Designing a nanobody against the HicA toxin

The target is HicA, an mRNA-cleaving toxin, here from Asinivirinae. Its site consists mainly of β-strands, with a connecting loop and a nearby helix. The binder is a nanobody of 126 residues. All structures and binding outcomes here are computed predictions, and none comes from an assay.

Target sequence: MRQYTQRGFIRIVKNNGFQYNRHNGDHAIYVNDKGRHISIPRNLECVIARRLIKENNLVTDIKKKKK

Starting nanobody: EVQLVESGGGLVQPGGSLRLSCAASGRTSSIFTMAWFRQAPGQEREFVAGIFVGSGKTLYADSVRGRFTNSRDNSKNTLYLQMNSLRAEDTAVYYCAATSSVTSGDAFEPKYLAYWGQGTLVTVSS

Here is the predicted structure of the unmutated complex.
């Protein structure tokens, strides 16, 4: 089962066209230019991360590093 | 715990202009979106314009694009709607709404917006 940190998940959502909007408590809120938002808790549980990936059709292939 | 109060509605001739205001108070630090909706008699409430508070990104319904401008004064927690080139079909009660109640999704879906104002009437008539 893949584990996600908040920092790693933020990278995933940014790669999917989301940008930082603001915090609400311990949640970082990211938004895109189509009017969607994602609220990312500081202590990101993997069940929440997988739900967010499915609900937002996030591409999670982050292994393609630049040389 | 967030209260929204609209103002600036009134009677205006076709081609005229109005500026609506929506003042937010209470736990305003929780607001990450604000939006304008409108409802004419016998019609469903429709999205007019929205803004993401942090980034300042704005979205508009096609029916108002180029005529209406959405802006926000962060120091006053106030959303403005500048309405130019008004038409009879713009006649409606205009509502201010704020902040989605869900962790992800369409930020401007009305059933997920947590806070709503009482509305301000705009009448465009010759």
């Amino acid at each position: 089962m893949r584990q996600y940190t908040q920092r790693g998940f933020i990278r995933i959502v940014k790669n999917n066209g989301f940008q930082y909007n603001r915090h609400n408590g311990d949640h970082a809120i990211y938004v895109n230019d189509k009017g969607r938002h994602i609220s990312i808790p500081r202590n990101l549980e993997c069940v929440i991360a997988r739900r967010l990936i499915k609900e937002n059709n996030l591409v999670t292939d982050i292994k393609k590093k630049k040389k | 715990e967030v209260q929204l109060v609209e103002s600036g509605g009134g009677l205006v001739q076709p081609g005229g202009s109005l500026r609506l205001s929506c003042a937010a108070s209470g736990r305003t630090s929780s607001i990450f979106t604000m939006a304008w909706f409108r409802q004419a008699p016998g019609q469903e409430r429709e999205f007019v314009a929205g803004i993401f508070v942090g980034s300042g990104k704005t979205l508009y319904a096609d029916s108002v694009r180029g005529r209406f401008t959405n802006s926000r004064d962060n120091s006053k927690n106030t959303l403005y709607l500048q309405m130019n080139s008004l038409r009879a079909e713009d006649t409606a009660v205009y509502y201010c709404a704020a902040t989605s109640s869900v962790t992800s999704g369409d930020a401007f879906e009305p059933k997920y917006l947590a806070y709503w104002g009482q509305g301000t009437l705009v009448t465009v008539s010759s």

Numbering runs sequentially along each chain, without an antibody scheme. Changes are always in the binder, and each design is compared with the working design, the best so far.

1. F32H and S55D change CDR1 and CDR2. F32 rests against target R22, I29 and H37, and both old residues hydrogen-bond to target N21 through backbone atoms. Is this predicted to improve on the working design? No, it is a step backward. The model cannot place the binder reliably. Histidine may be too polar for the phenylalanine's seat, or aspartate's charge may be unwelcome near N21.

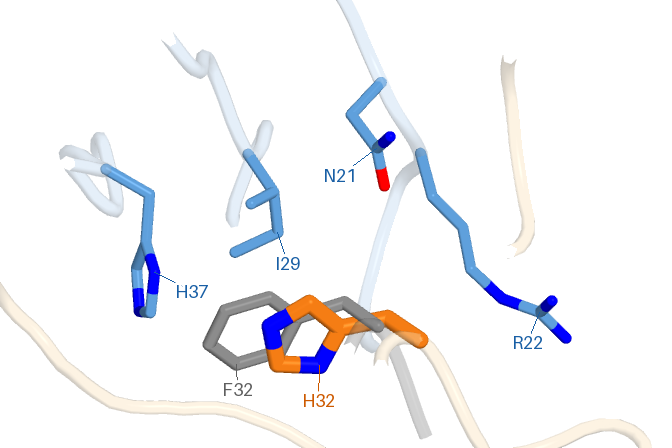
F32H beside target N21, R22, I29 and H37, with the old side chain gray, the new one orange and target residues blue. Only one of the repeated predictions is pictured each time, with dashes for its possible hydrogen bonds; only those that persist from model to model count as bonds in the text.

2. F32Y adds a hydroxyl to that same ring, while K57R replaces a CDR2 lysine that hydrogen-bonds to target Q19 and lies against D33. Is any binding penalty expected? Yes, there is a penalty. Again the binding position is uncertain. Both changes look conservative, but each adds bulk and polar atoms that a close-fitting surface may not accommodate.

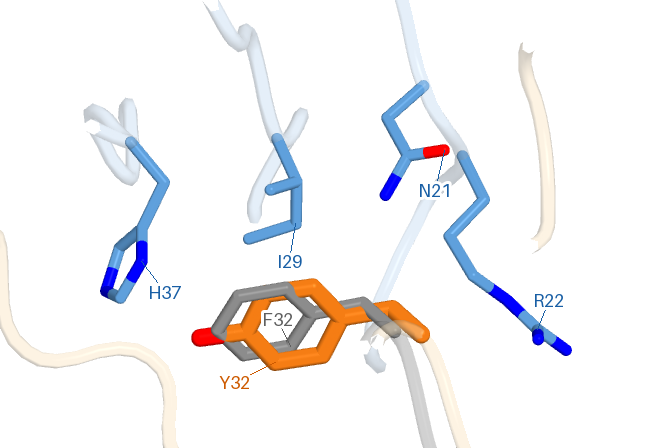
F32Y with target N21, R22, I29 and H37.

3. S30G removes a CDR1 side chain that only grazes target N24, and S55D again replaces the serine beside target N21. Is this a predicted gain or loss? Seemingly a loss. No dependable complex emerges. Aspartate is shared with design 1, which casts suspicion on it, though glycine could also loosen CDR1.

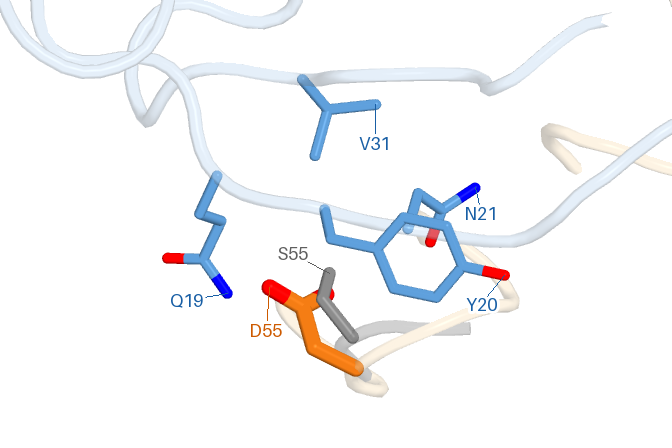
S55D overlaid on the working design's pose, near target Q19, Y20, N21 and V31.

4. K57L and T58L put two leucines in CDR2. K57 meets target Q19 and D33, whereas T58 has no lasting contact. Does the prediction favor this over the working design? Yes, it is an improvement, and both changes carry forward. L57 gives up the hydrogen bond but nestles against target Q19, V31 and N32, while L58 stays clear. Binder S29 and T103 lose backbone hydrogen bonds, so added nonpolar contact around target V31 probably outweighs some polar losses.

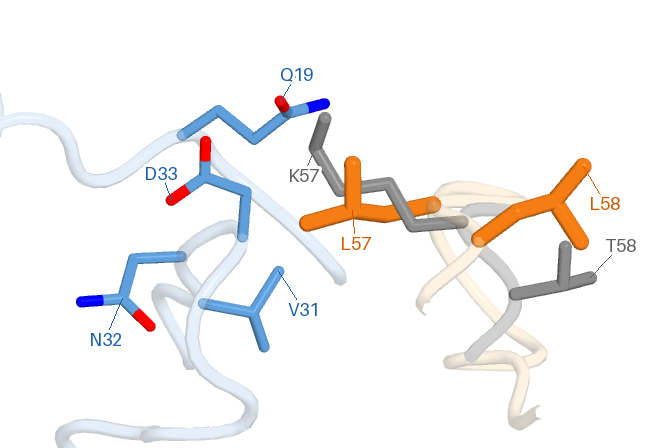
K57L and T58L with target Q19, V31, N32 and D33.

5. S55N replaces the serine hydrogen-bonded to target N21, and D106Y replaces a CDR3 aspartate that skims target G35 and R36. Do they bring a computed binding penalty? None; they bring a bonus, and both are kept. N55 bonds to target N21 and reaches the backbone of Y20, while Y106 lies against G35. Binder F52 gains contact with target H37, though G54 loses its bond to N21. A neutral amide can both donate and accept hydrogen bonds, which may suit this strand, and a flat ring can cover a glycine.

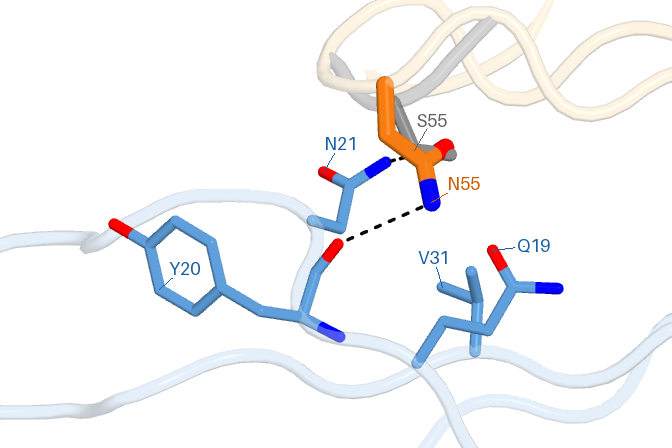
S55N with target Q19, Y20, N21 and V31.

6. I31L, S104T and F108G come together. I31 makes a backbone hydrogen bond to target R22, S104 now only brushes target H37, I38, S39 and L52, and F108 touches target G35. Is a gain or a loss expected? Apparently a gain, and all three join the working design. L31 keeps the bond and G108 loses contact. T104 fits against target I38 and L52 and bonds to the S39 backbone, while Y106 extends to target R36. Threonine plausibly helps by offering a methyl to nonpolar neighbors while retaining a hydroxyl, though its effect is not isolated.

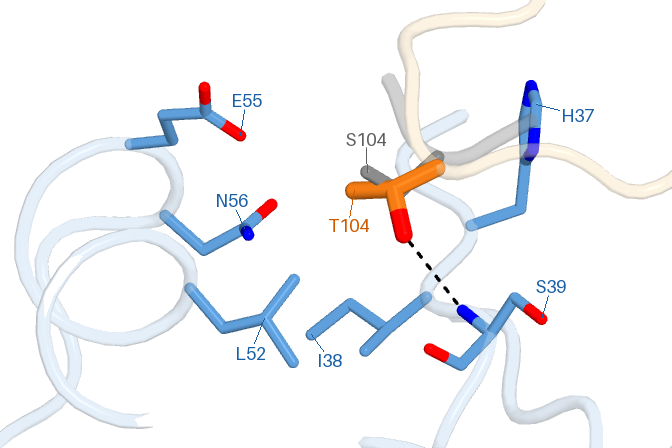
S104T among target H37, I38, S39, L52, E55 and N56.

7. T104S removes that methyl, and G105P replaces a glycine whose backbone pairs with that of target H37. Is the result a predicted improvement? No, it is a large step backward. S104 makes a backbone bond to H37 but loses threonine's contacts, and P105 hardly reaches the target. Proline lacks a backbone NH and restricts the loop, so it probably disrupts the pairing. Serine was present in earlier working designs, making it the lesser suspect.

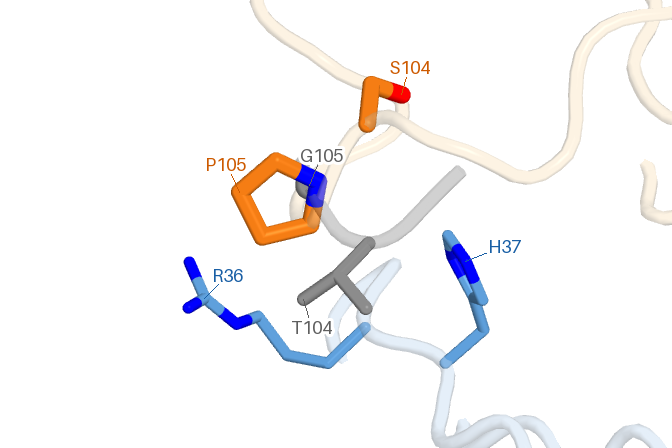
T104S and G105P near target R36 and H37, with the working design laid onto the variant's pose.

8. T103Y and G105Q enlarge two CDR3 residues, each with a backbone hydrogen bond to target H37. Is there a modelled binding penalty? Yes, a heavy one. Both bonds disappear, and T104 leaves target I38. Binder V102 and T104 bond to H37 instead, suggesting that the loop shifts to make room for the larger side chains.

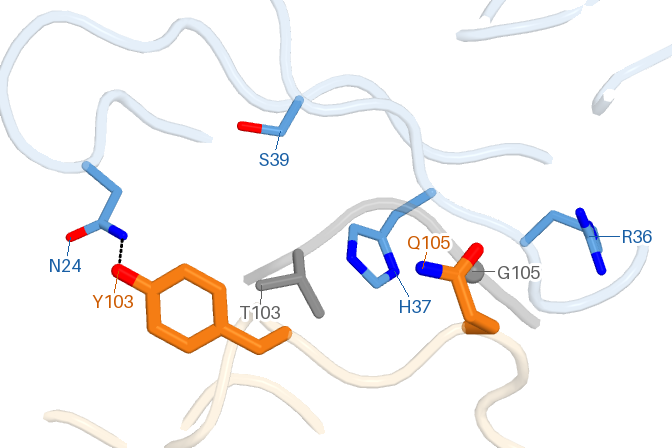
G105Q and T103Y with target N24, R36, H37 and S39.

9. G54W, N55Y and Y106Q span CDR2 and CDR3. G54 sits at the fringe of target N21 and R22, N55 bonds to target Y20 and N21, and Y106 covers target G35 and R36. Does predicted binding gain or lose? It appears to lose greatly. The binder finds no convincing position. Two large rings may crowd the CDR2 turn, and the useful contacts of N55 and Y106 are put at risk together.

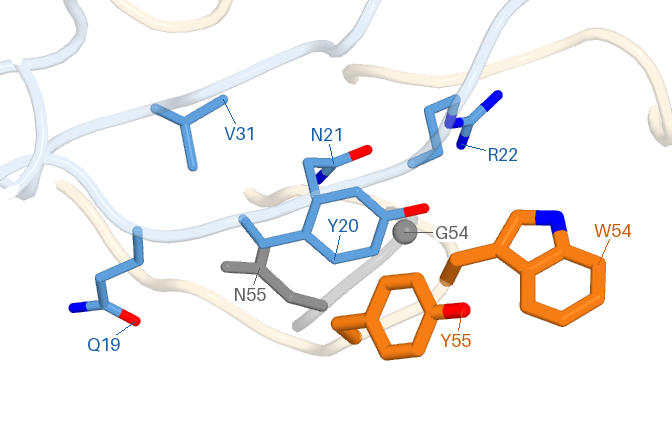
N55Y and G54W overlaid on the working design's pose, near target Q19, Y20, N21, R22 and V31.

10. V53D replaces a CDR2 valine in slight contact with target R22, and N55D replaces the amide bonded to target Y20 and N21. Is this expected to beat the working design? No, it falls far behind. The modelled placement is unreliable. Aspartate resembles asparagine in shape but cannot donate a side-chain hydrogen bond to a backbone carbonyl, which may matter here. The neighboring acids might also repel each other.

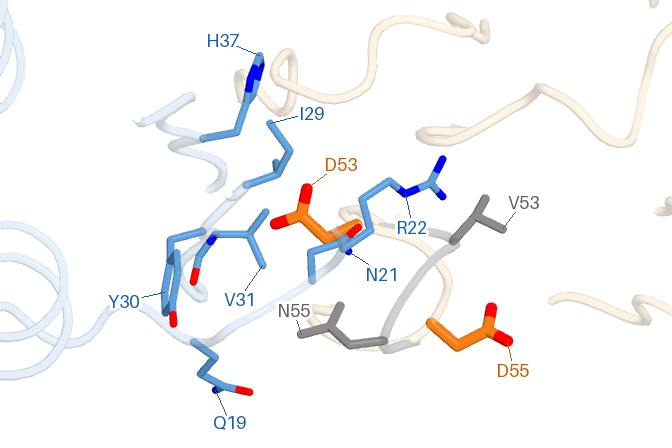
N55D and V53D overlaid on the working design's pose, near target Q19, N21, R22, I29, Y30, V31 and H37.

11. N55I makes that hydrogen-bonding position nonpolar, and Y106F removes the hydroxyl from the ring over target G35 and R36. Is any penalty predicted? Yes, a large one. F106 retains the ring's contacts, while I55 leans on target Q19 and N21 without hydrogen bonds. Losing those bonds is the likelier cause, although the tyrosine hydroxyl may count too.

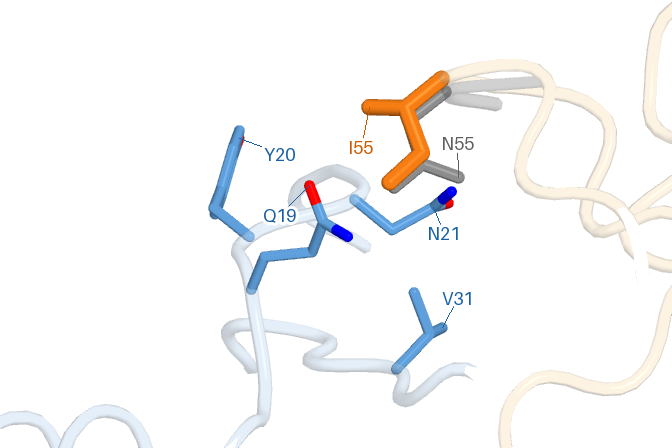
N55I with target Q19, Y20, N21 and V31.

12. L59F enlarges a CDR2 leucine lying against target D33 and G35, and Y112H changes a CDR3 residue with no regular target contact. Is the computed result a gain or a loss? Seemingly a gain, and both changes are retained. F59 spans target D33, K34 and G35, while H112 just grazes H37 and binder A107 loses some contact with G35. The broader ring probably covers the target loop more fully.

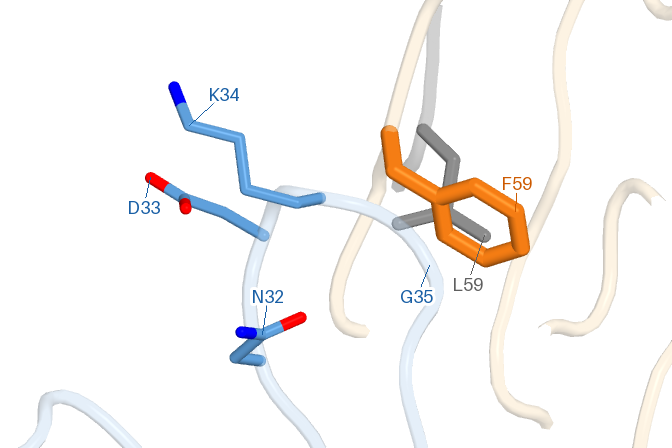
L59F with target N32, D33, K34 and G35.

13. F52S shrinks a CDR2 ring that contacts target V31, G35 and H37. T104V removes the hydroxyl from the threonine that meets target I38, S39 and L52. Is an improvement predicted? No, this is a major setback. The model settles on no trustworthy arrangement. Serine would likely leave a hollow in the interface, and valine cannot make a side-chain hydrogen bond to S39.

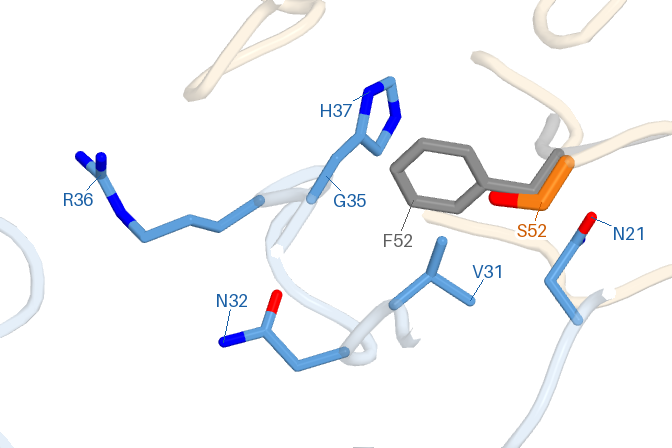
F52S with target N21, V31, N32, G35, R36 and H37.

14. S30A, F52L and N55E alter a serine lightly touching target R22, the ring over target V31, G35 and H37, and the amide bonded to target Y20 and N21. Is binding expected to pay a penalty? Yes, a steep one. The binder's position is again unresolved. Leucine may not replace a flat aromatic face, and glutamate repeats the negative charge of the unfavorable aspartate designs.

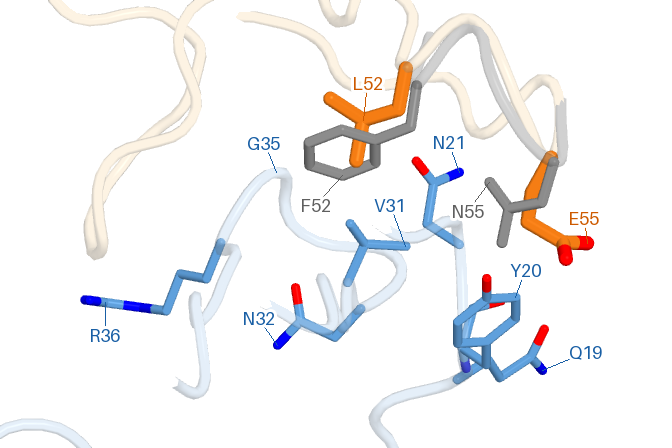
F52L and N55E with target Q19, Y20, N21, V31, N32, G35 and R36.

15. F52Y adds a hydroxyl to that ring, and G105N adds a side chain to the glycine paired with target H37. Is the prediction a gain or a loss? Evidently a large loss. Y52 bonds to the backbone of target G35 and R36 but leaves H37. N105 keeps the backbone pairing, yet T103 loses its bond to H37 and T104 leaves target I38. The new hydrogen bonds apparently cannot repay a disturbed fit, which either change could cause.

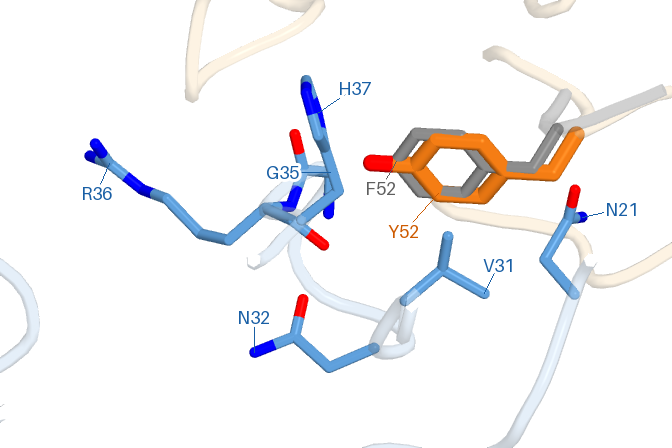
F52Y with target N21, V31, N32, G35, R36 and H37.

16. V53D, L57S and L58K all fall in CDR2. V53 and L58 merely skim target R22 and D33, respectively, while L57 lies against target Q19, V31, N32 and D33. Does this improve on the working design in the model? No, it is a step backward. D53 gains a salt bridge with R22 and a backbone bond to target N21, but S57 makes only faint contact and K58 remains peripheral. The salt bridge probably does not make up for the lost leucine surface.

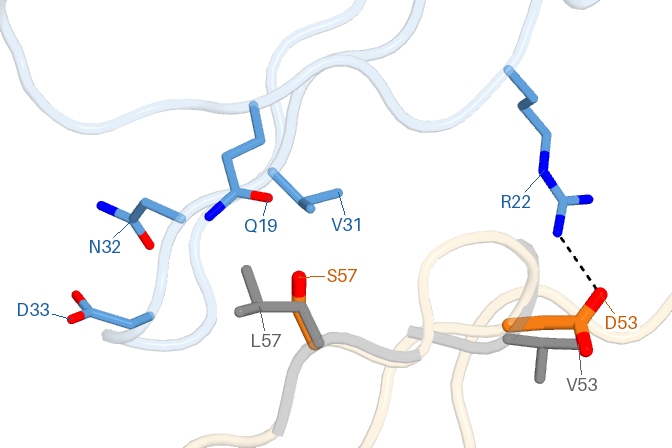
L57S and V53D with target Q19, R22, V31, N32 and D33.

17. F59L and Y106E replace the rings covering target D33 to G35 and target G35 and R36, respectively. Is there a predicted penalty? Yes, a severe one. L59 loses target K34, and E106 makes only glancing contact, with no salt bridge despite nearby K34 and R36. Ring coverage seems more useful here than complementary charge.

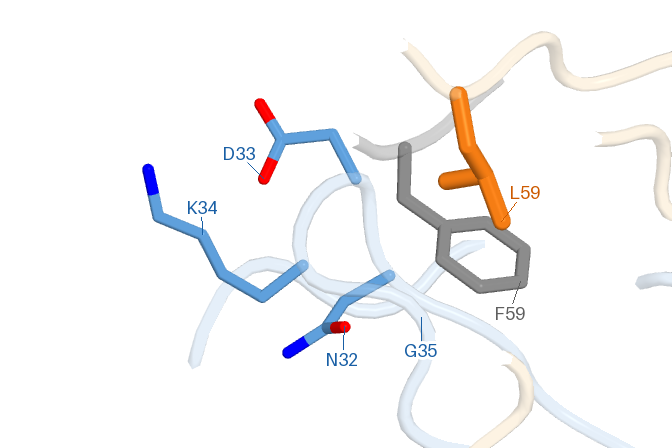
F59L with target N32, D33, K34 and G35.

18. F59Y and Y106K change those same rings, and T104L replaces the threonine against target I38, S39 and L52. Should we expect a gain or a loss? By the prediction, a large loss. Y59 preserves its loop contacts, but L104 loses touch with the target and K106 scarcely reaches R36. Binder F52 also leaves target H37. The CDR3 changes are the likelier causes, since leucine may be too large and lysine brings like charge toward R36.

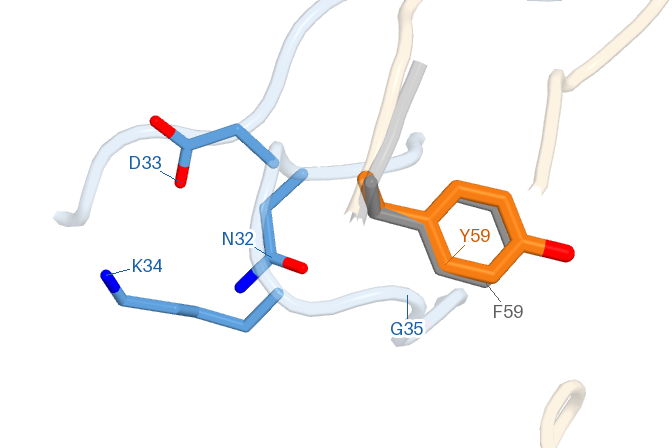
F59Y with target N32, D33, K34 and G35.

The best design overall is design 12, which carries I31L, S55N, K57L, T58L, L59F, S104T, D106Y, F108G and Y112H. It is predicted to bind far better than the start, with a confidently modelled interface.

Final nanobody: EVQLVESGGGLVQPGGSLRLSCAASGRTSSLFTMAWFRQAPGQEREFVAGIFVGNGLLFYADSVRGRFTNSRDNSKNTLYLQMNSLRAEDTAVYYCAATSSVTTGYAGEPKHLAYWGQGTLVTVSS

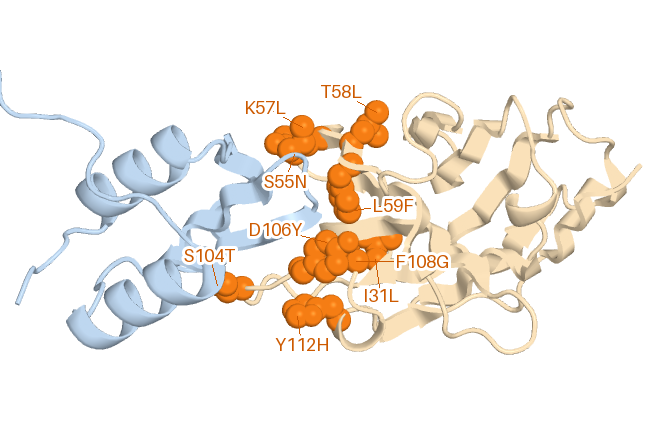
The final complex, with the target pale blue, the binder pale orange and side chains that differ from the start as orange spheres.

Because changes always come in groups, the preferences at single positions are inferences. The predictions favor a nonpolar cover for the target's strands and loop: binder F32 over target R22, I29 and H37, binder F52 over target V31, G35 and H37, and binder L57 beside target Q19 and V31. Aromatic rings at binder positions 59 and 106 extend that cover across target D33 to R36.

They also favor precisely placed neutral hydrogen bonds. Binder position 55 suits asparagine, which reaches target Y20 and N21, and position 104 suits threonine, which combines contact with target I38 and L52 with a bond to S39. Binder G105 and A107 pair with the target backbone at H37 and G35, so this stretch of CDR3 seems best kept compact.

The predictions argue against acidic or bulky residues at binder position 55, any of the tested replacements for F32, F52 or G105, and charged residues in place of Y106. On this target, they favor close fit and backbone pairing over added charge.